# Fitting a minibinder to a MarR-family regulator

A histidine on a short loop between helices was the landmark of this site, which also offered hydrophobic side chains, glutamines and arginines. The target was a MarR-family DNA-binding transcriptional regulator from Actinomycetes, and the binder was a 63-residue helical miniprotein. All structures and binding outcomes here were computer predictions, not measurements.

Target sequence: MSGNEGSPDTAVSARRLSIAITRLRSRLRAEAGLHATGLSISQLAVLQQVVDDGPVTAAYLAAAQHVSPQSIAQNLAVLKDEGLVRAGRDPQDGRKILITAADSGRRLLTTLQTSRKVFLAGAIDALVPSEERPDLDKAIELLERLAAADLGDRRDGTA

Starting binder: MDPLDLMQDALESGDPDNPADREKFERVYKAAGFSEEAFKGRSPEELRANIANMYVNLSKIFD

Initially, the binder's third helix ran from the loop carrying target H66 to target L44, L109 and L112, while both binder termini met target R29. Each candidate was built on the reference, the best design so far, and compared with it.

## 1. Position 8

The binder with Q to E at position 8 was predicted to be comparable to the reference. In the first helix, Q8 had only grazed target R25, whereas E8 formed salt bridges with target R25 and R29. The charges matched, but exposed ion pairs may barely repay the cost of shedding water.

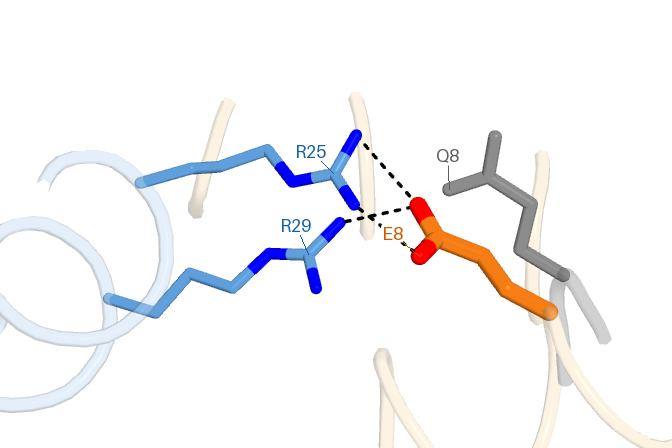
Q to E at position 8 beside target R25 and R29, with the old side chain gray, the new one orange and target residues blue. These views use one predicted model apiece and draw its polar contacts as dashes; some don't hold up in repeat predictions, and the text doesn't count them.

## 2. Position 60

With K to N at position 60, predicted binding fell sharply. Binder K60, in the third helix, had packed against target Q48, paired with target D52 and hydrogen-bonded through its backbone to target Q113. The candidate had no reliable modelled placement, so the cause could only be inferred: asparagine lacks lysine's reach and charge.

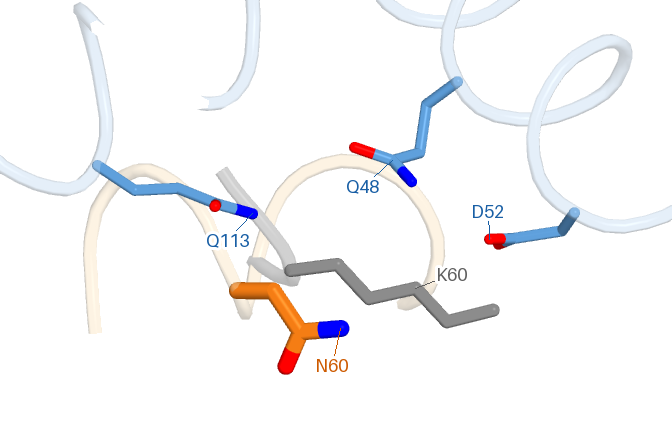
K to N at position 60, with target Q48, D52 and Q113.

## 3. Position 57

For N to Q at position 57, the predicted verdict was a gain. This third-helix residue kept its packing on target A45 and Q48 and traded a hydrogen bond to target Q49 for packing against it. Binder M54 and F62 also reached target I41 and L112, respectively, though binder I61 left target L44. The longer side chain perhaps fitted better, and this candidate became the reference.

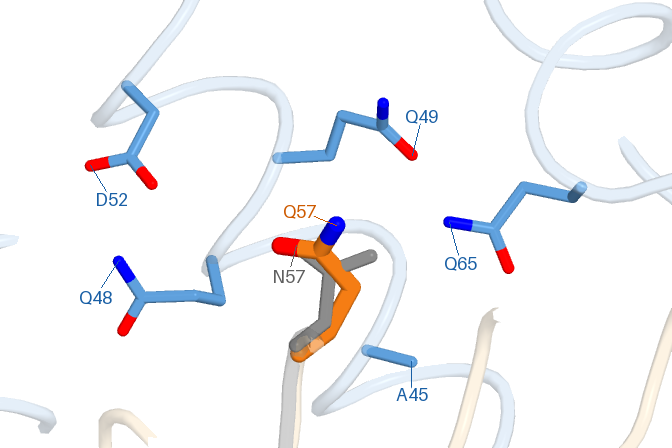
N to Q at position 57, with target A45, Q48 and Q49.

## 4. Position 59

S to L at position 59 weakened predicted binding. The third-helix serine had no stable target contact, and leucine only brushed target R29. Binder I61 regained target L44, but binder M7, F34 and M54 all lost target I41, suggesting that the bulk disturbed packing elsewhere.

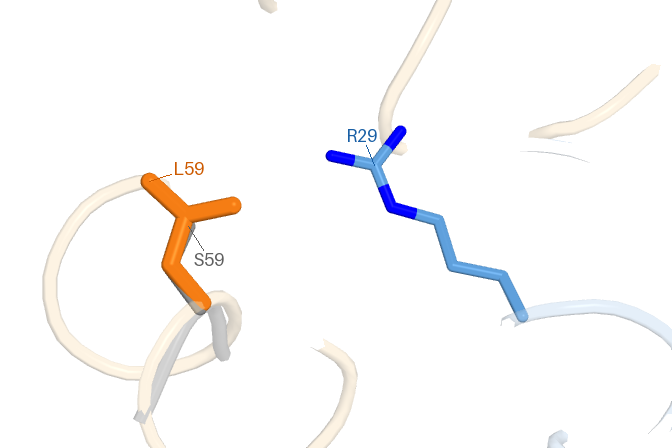
S to L at position 59, with target R29.

## 5. Position 42

The next substitution was R to M at position 42, and the predicted outcome was a decline. From a binder loop, R42 had hydrogen-bonded to the backbone of target H66. Methionine, with no side-chain donor, scarcely reached that residue, which plausibly explained the decline. Binder F34 also lost target I41.

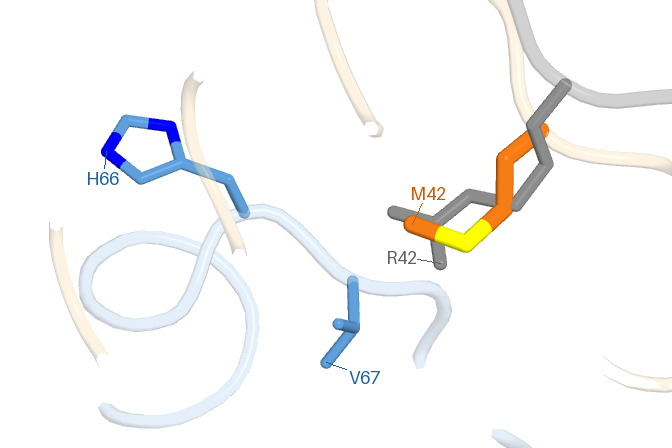
R to M at position 42, with target H66 and V67.

## 6. Positions 4 and 34

The binder with L to I at position 4 and F to Y at position 34 was predicted to be stronger than the reference. First-helix I4 packed on target R29, as leucine had. Loop residue 34 kept target S42 but exchanged target I41 for V67, a polar neighborhood that might suit tyrosine's hydroxyl. Binder D2 replaced D5 in bonding to target S26. Neither substitution could be credited alone, and both entered the reference.

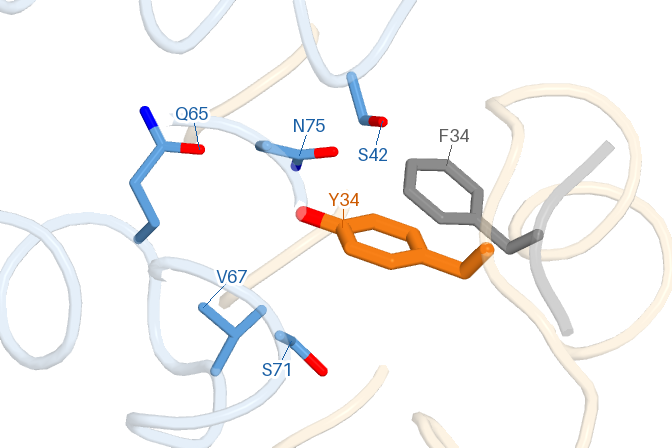
F to Y at position 34, with the old binder overlaid on the new pose near target S42, Q65, V67, S71 and N75.

## 7. Position 8

With Q to E at position 8 on the updated reference, predicted binding appeared unaffected. A hydrogen bond to target R25 became a salt bridge, apparently an even trade.

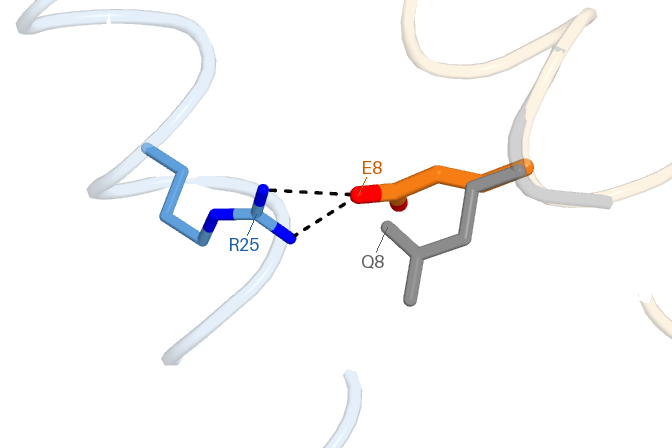
Q to E at position 8, with target R25.

## 8. Positions 2 and 32

For D to E at position 2 with A to Y at position 32, the predicted verdict was a large loss. Near the binder's N-terminus, E2 lay against target R29 and A30 but lacked aspartate's salt bridge to R29 and hydrogen bond to target S26. In the second helix, Y32 kept target I41 but lost alanine's backbone hydrogen bonds to target S40, I41 and S42. The ring may have prevented close approach, although either substitution could have been responsible.

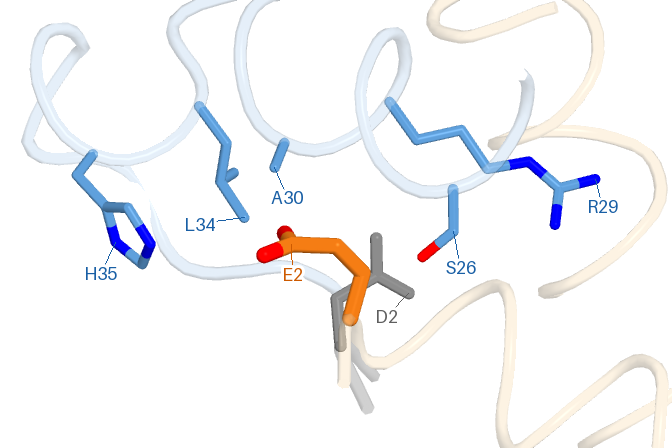
D to E at position 2, with target S26, R29, A30 and L34.

## 9. Position 50

N to G at position 50 improved predicted binding. Third-helix N50 had bonded to the backbone of target Q65 and packed on target H66 and V67, whereas glycine hardly touched the target. However, binder Y29 now bonded to that same backbone and packed on target V67, and binder Y34 bonded to target Q65. Removing a side chain seemingly made room for both tyrosines. This became the reference.

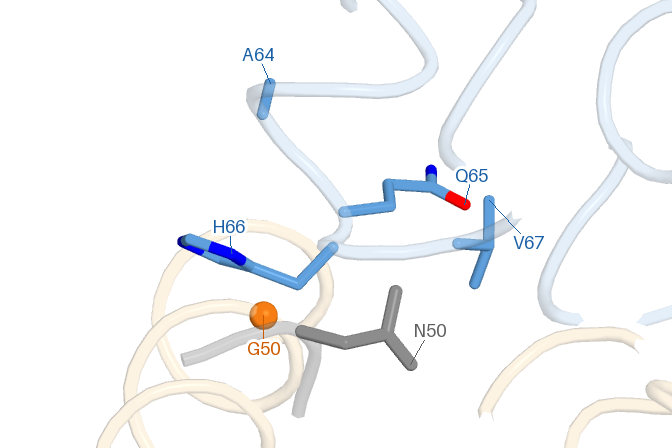
N to G at position 50, with target A64, Q65, H66 and V67.

## 10. Position 35

The binder then received S to G at position 35, and the predicted outcome was essentially no change. Neither residue engaged the target consistently from this loop position, so there was probably little to lose.

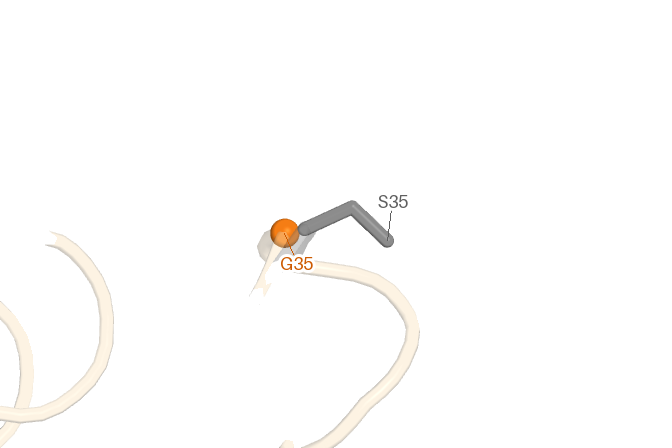
S to G at position 35, with no target residue close enough to draw.

## 11. Position 54

The binder with M to L at position 54 was predicted to match the reference. In the third helix, leucine retained methionine's packing on target S42 and Q65 but missed target A45. A shorter hydrophobic side chain seemed sufficient.

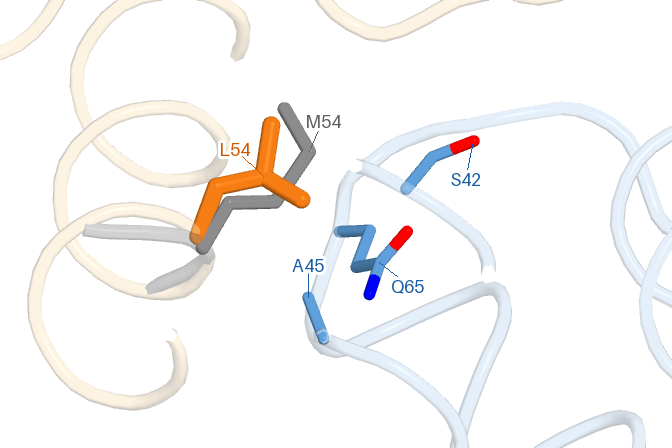
M to L at position 54, with target S42, A45 and Q65.

## 12. Position 32

With A to K at position 32, predicted binding appeared diminished. Lysine still packed on target I41, but the backbone-to-backbone hydrogen bond with target S42 disappeared, and binder M54 lost target S42 too. Like the earlier tyrosine, a large residue probably hindered the close fit that alanine allowed.

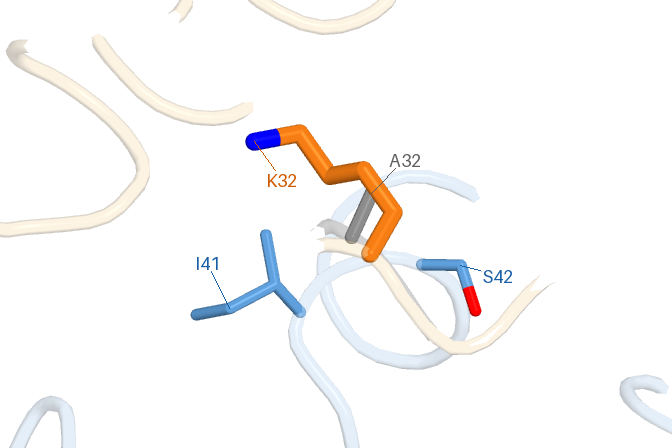
A to K at position 32, with target I41 and S42.

## 13. Position 49

For A to S at position 49, the predicted verdict was neutral. Both small third-helix residues merely skimmed target A64 and H66, and the added hydroxyl found no partner there. Binder Y55 lost its hydrogen bond to target R25 without evident cost.

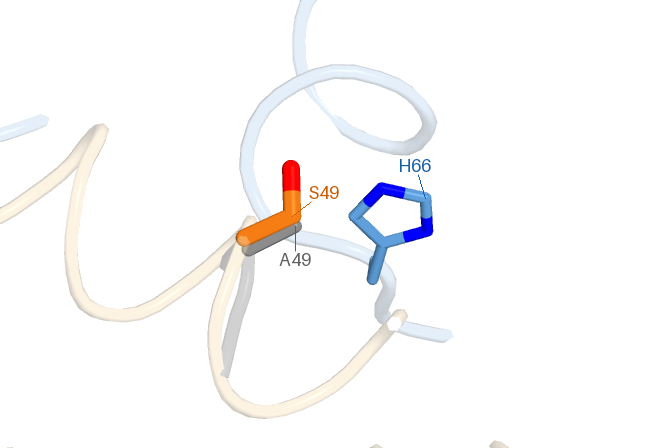
A to S at position 49, with target H66.

## 14. Positions 37 and 63

E to D at position 37 with D to G at position 63 left predicted binding about level. Either acid in the binder loop only grazed target S68. The C-terminal residue exchanged a salt bridge with target R25 for a backbone hydrogen bond to target R29, suggesting that its side-chain charge was dispensable.

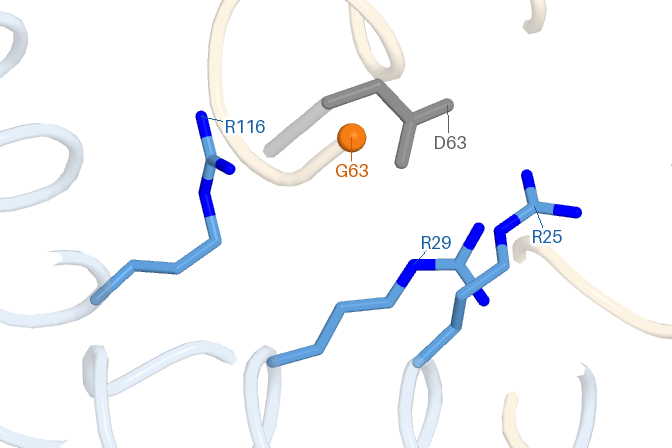
D to G at position 63, with target R25, R29 and R116.

## 15. Positions 29 and 37

This candidate combined Y to F at position 29 with E to D at position 37, and no real change was predicted. Binder F29, in the second helix, kept target V67 but could not bond to the backbone of target Q65. Binder D37 remained peripheral. The ring's packing may therefore have mattered more than its hydroxyl.

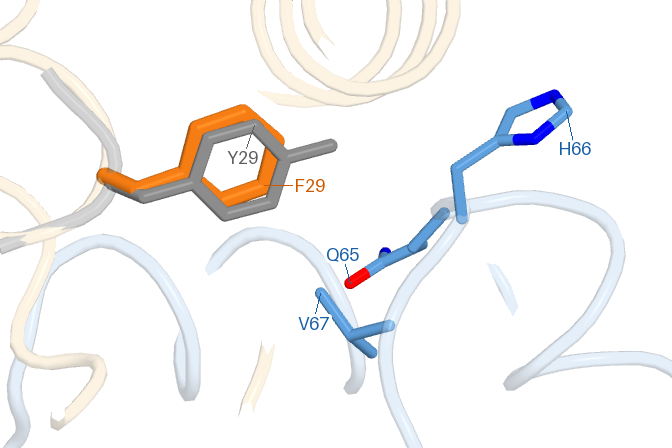
Y to F at position 29, with target Q65, H66 and V67.

## 16. Positions 53 and 57

The binder with N to G at position 53 and Q to L at position 57 was predicted to rival the reference without surpassing it. Glycine gave up asparagine's hydrogen bond to target Q49 and packing on target A64. One turn along, leucine covered target A45, Q48 and Q49 as glutamine had. Packing seemed to count more than polarity at 57, though the two effects could have offset each other.

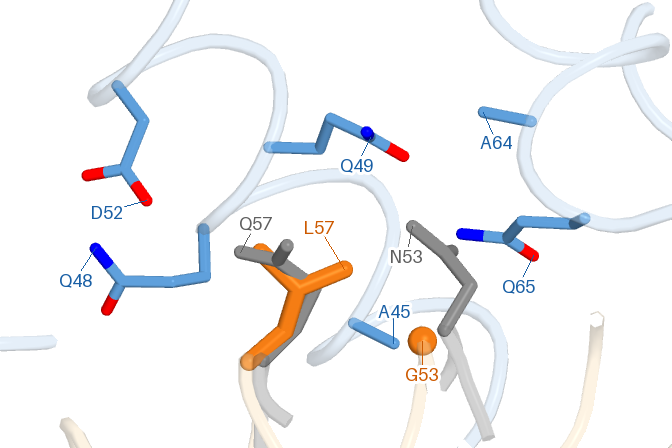
N to G at position 53 and Q to L at position 57, with target A45, Q48, Q49 and A64.

## 17. Position 54

With M to I at position 54, predicted binding appeared unaffected. Isoleucine kept target A45 and Q65 but lost target S42. Together with the leucine result, this suggested tolerance for different hydrophobic shapes.

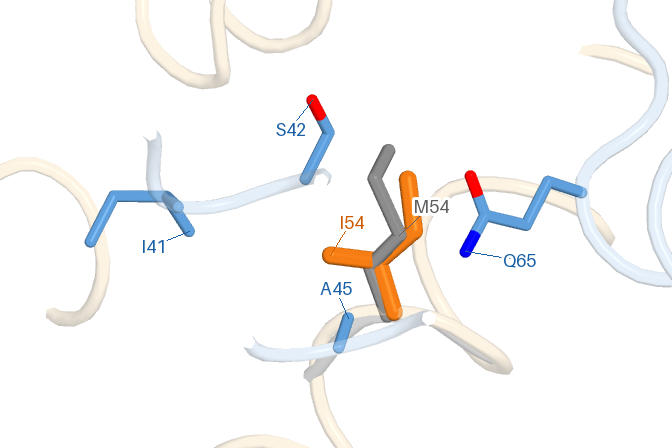
M to I at position 54, with target S42, A45 and Q65.

## 18. Positions 8 and 58

For Q to N at position 8 with L to A at position 58, the predicted verdict was neutral. Binder N8 dropped a marginal contact with target R25. In the third helix, A58 kept target I41 but lost target L44 and A45. Binder I4 and M7 gained packing on target I41, perhaps compensating for the missing leucine.

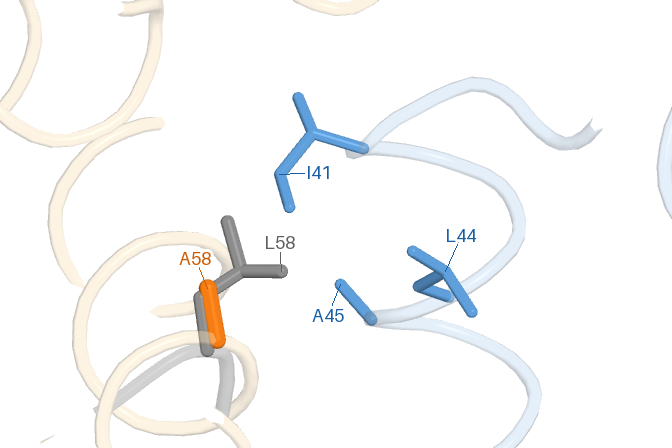
L to A at position 58, with target I41, L44 and A45.

## 19. Position 46

E to K at position 46 left predicted binding much the same. Both third-helix residues packed on target H66, so the contact probably depended on their aliphatic stems rather than their charge.

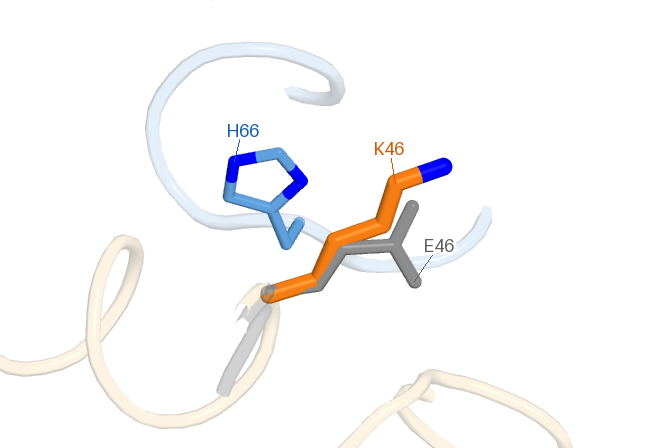
E to K at position 46, with target H66.

## The resulting design

Candidate 9 was the overall best, predicted to bind far better than the start and with a confidently modelled interface. It carried L to I at position 4, F to Y at position 34, N to G at position 50 and N to Q at position 57.

Final binder: MDPIDLMQDALESGDPDNPADREKFERVYKAAGYSEEAFKGRSPEELRAGIANMYVQLSKIFD

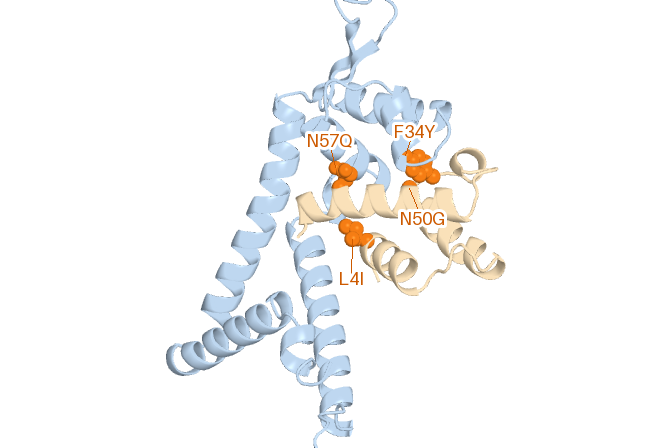
The final complex, with the target pale blue, the binder pale orange and side chains differing from the start as orange spheres.

## What this target wanted

Along the binder's third helix, the predictions favored lysine at 60 beside target D52, glutamine or possibly leucine at 57 against target A45, Q48 and Q49, and a hydrophobic residue at 54. Binder I61 and F62 covered the patch around target L44 and L112, but were never varied.

Around target Q65, H66 and V67, the predictions favored arginine at binder position 42 for backbone hydrogen bonds, and glycine at 50 with room for aromatic rings at 29 and 34. Small alanine at binder position 32 suited the close approach to target I41 and S42. Binder D2 and D5 paired with target R29, although another acid at 8 brought no predicted benefit.

The predictions argued against bulk at binder positions 32 and 59, and against replacing the long, positive side chains at 42 and 60 with neutral ones.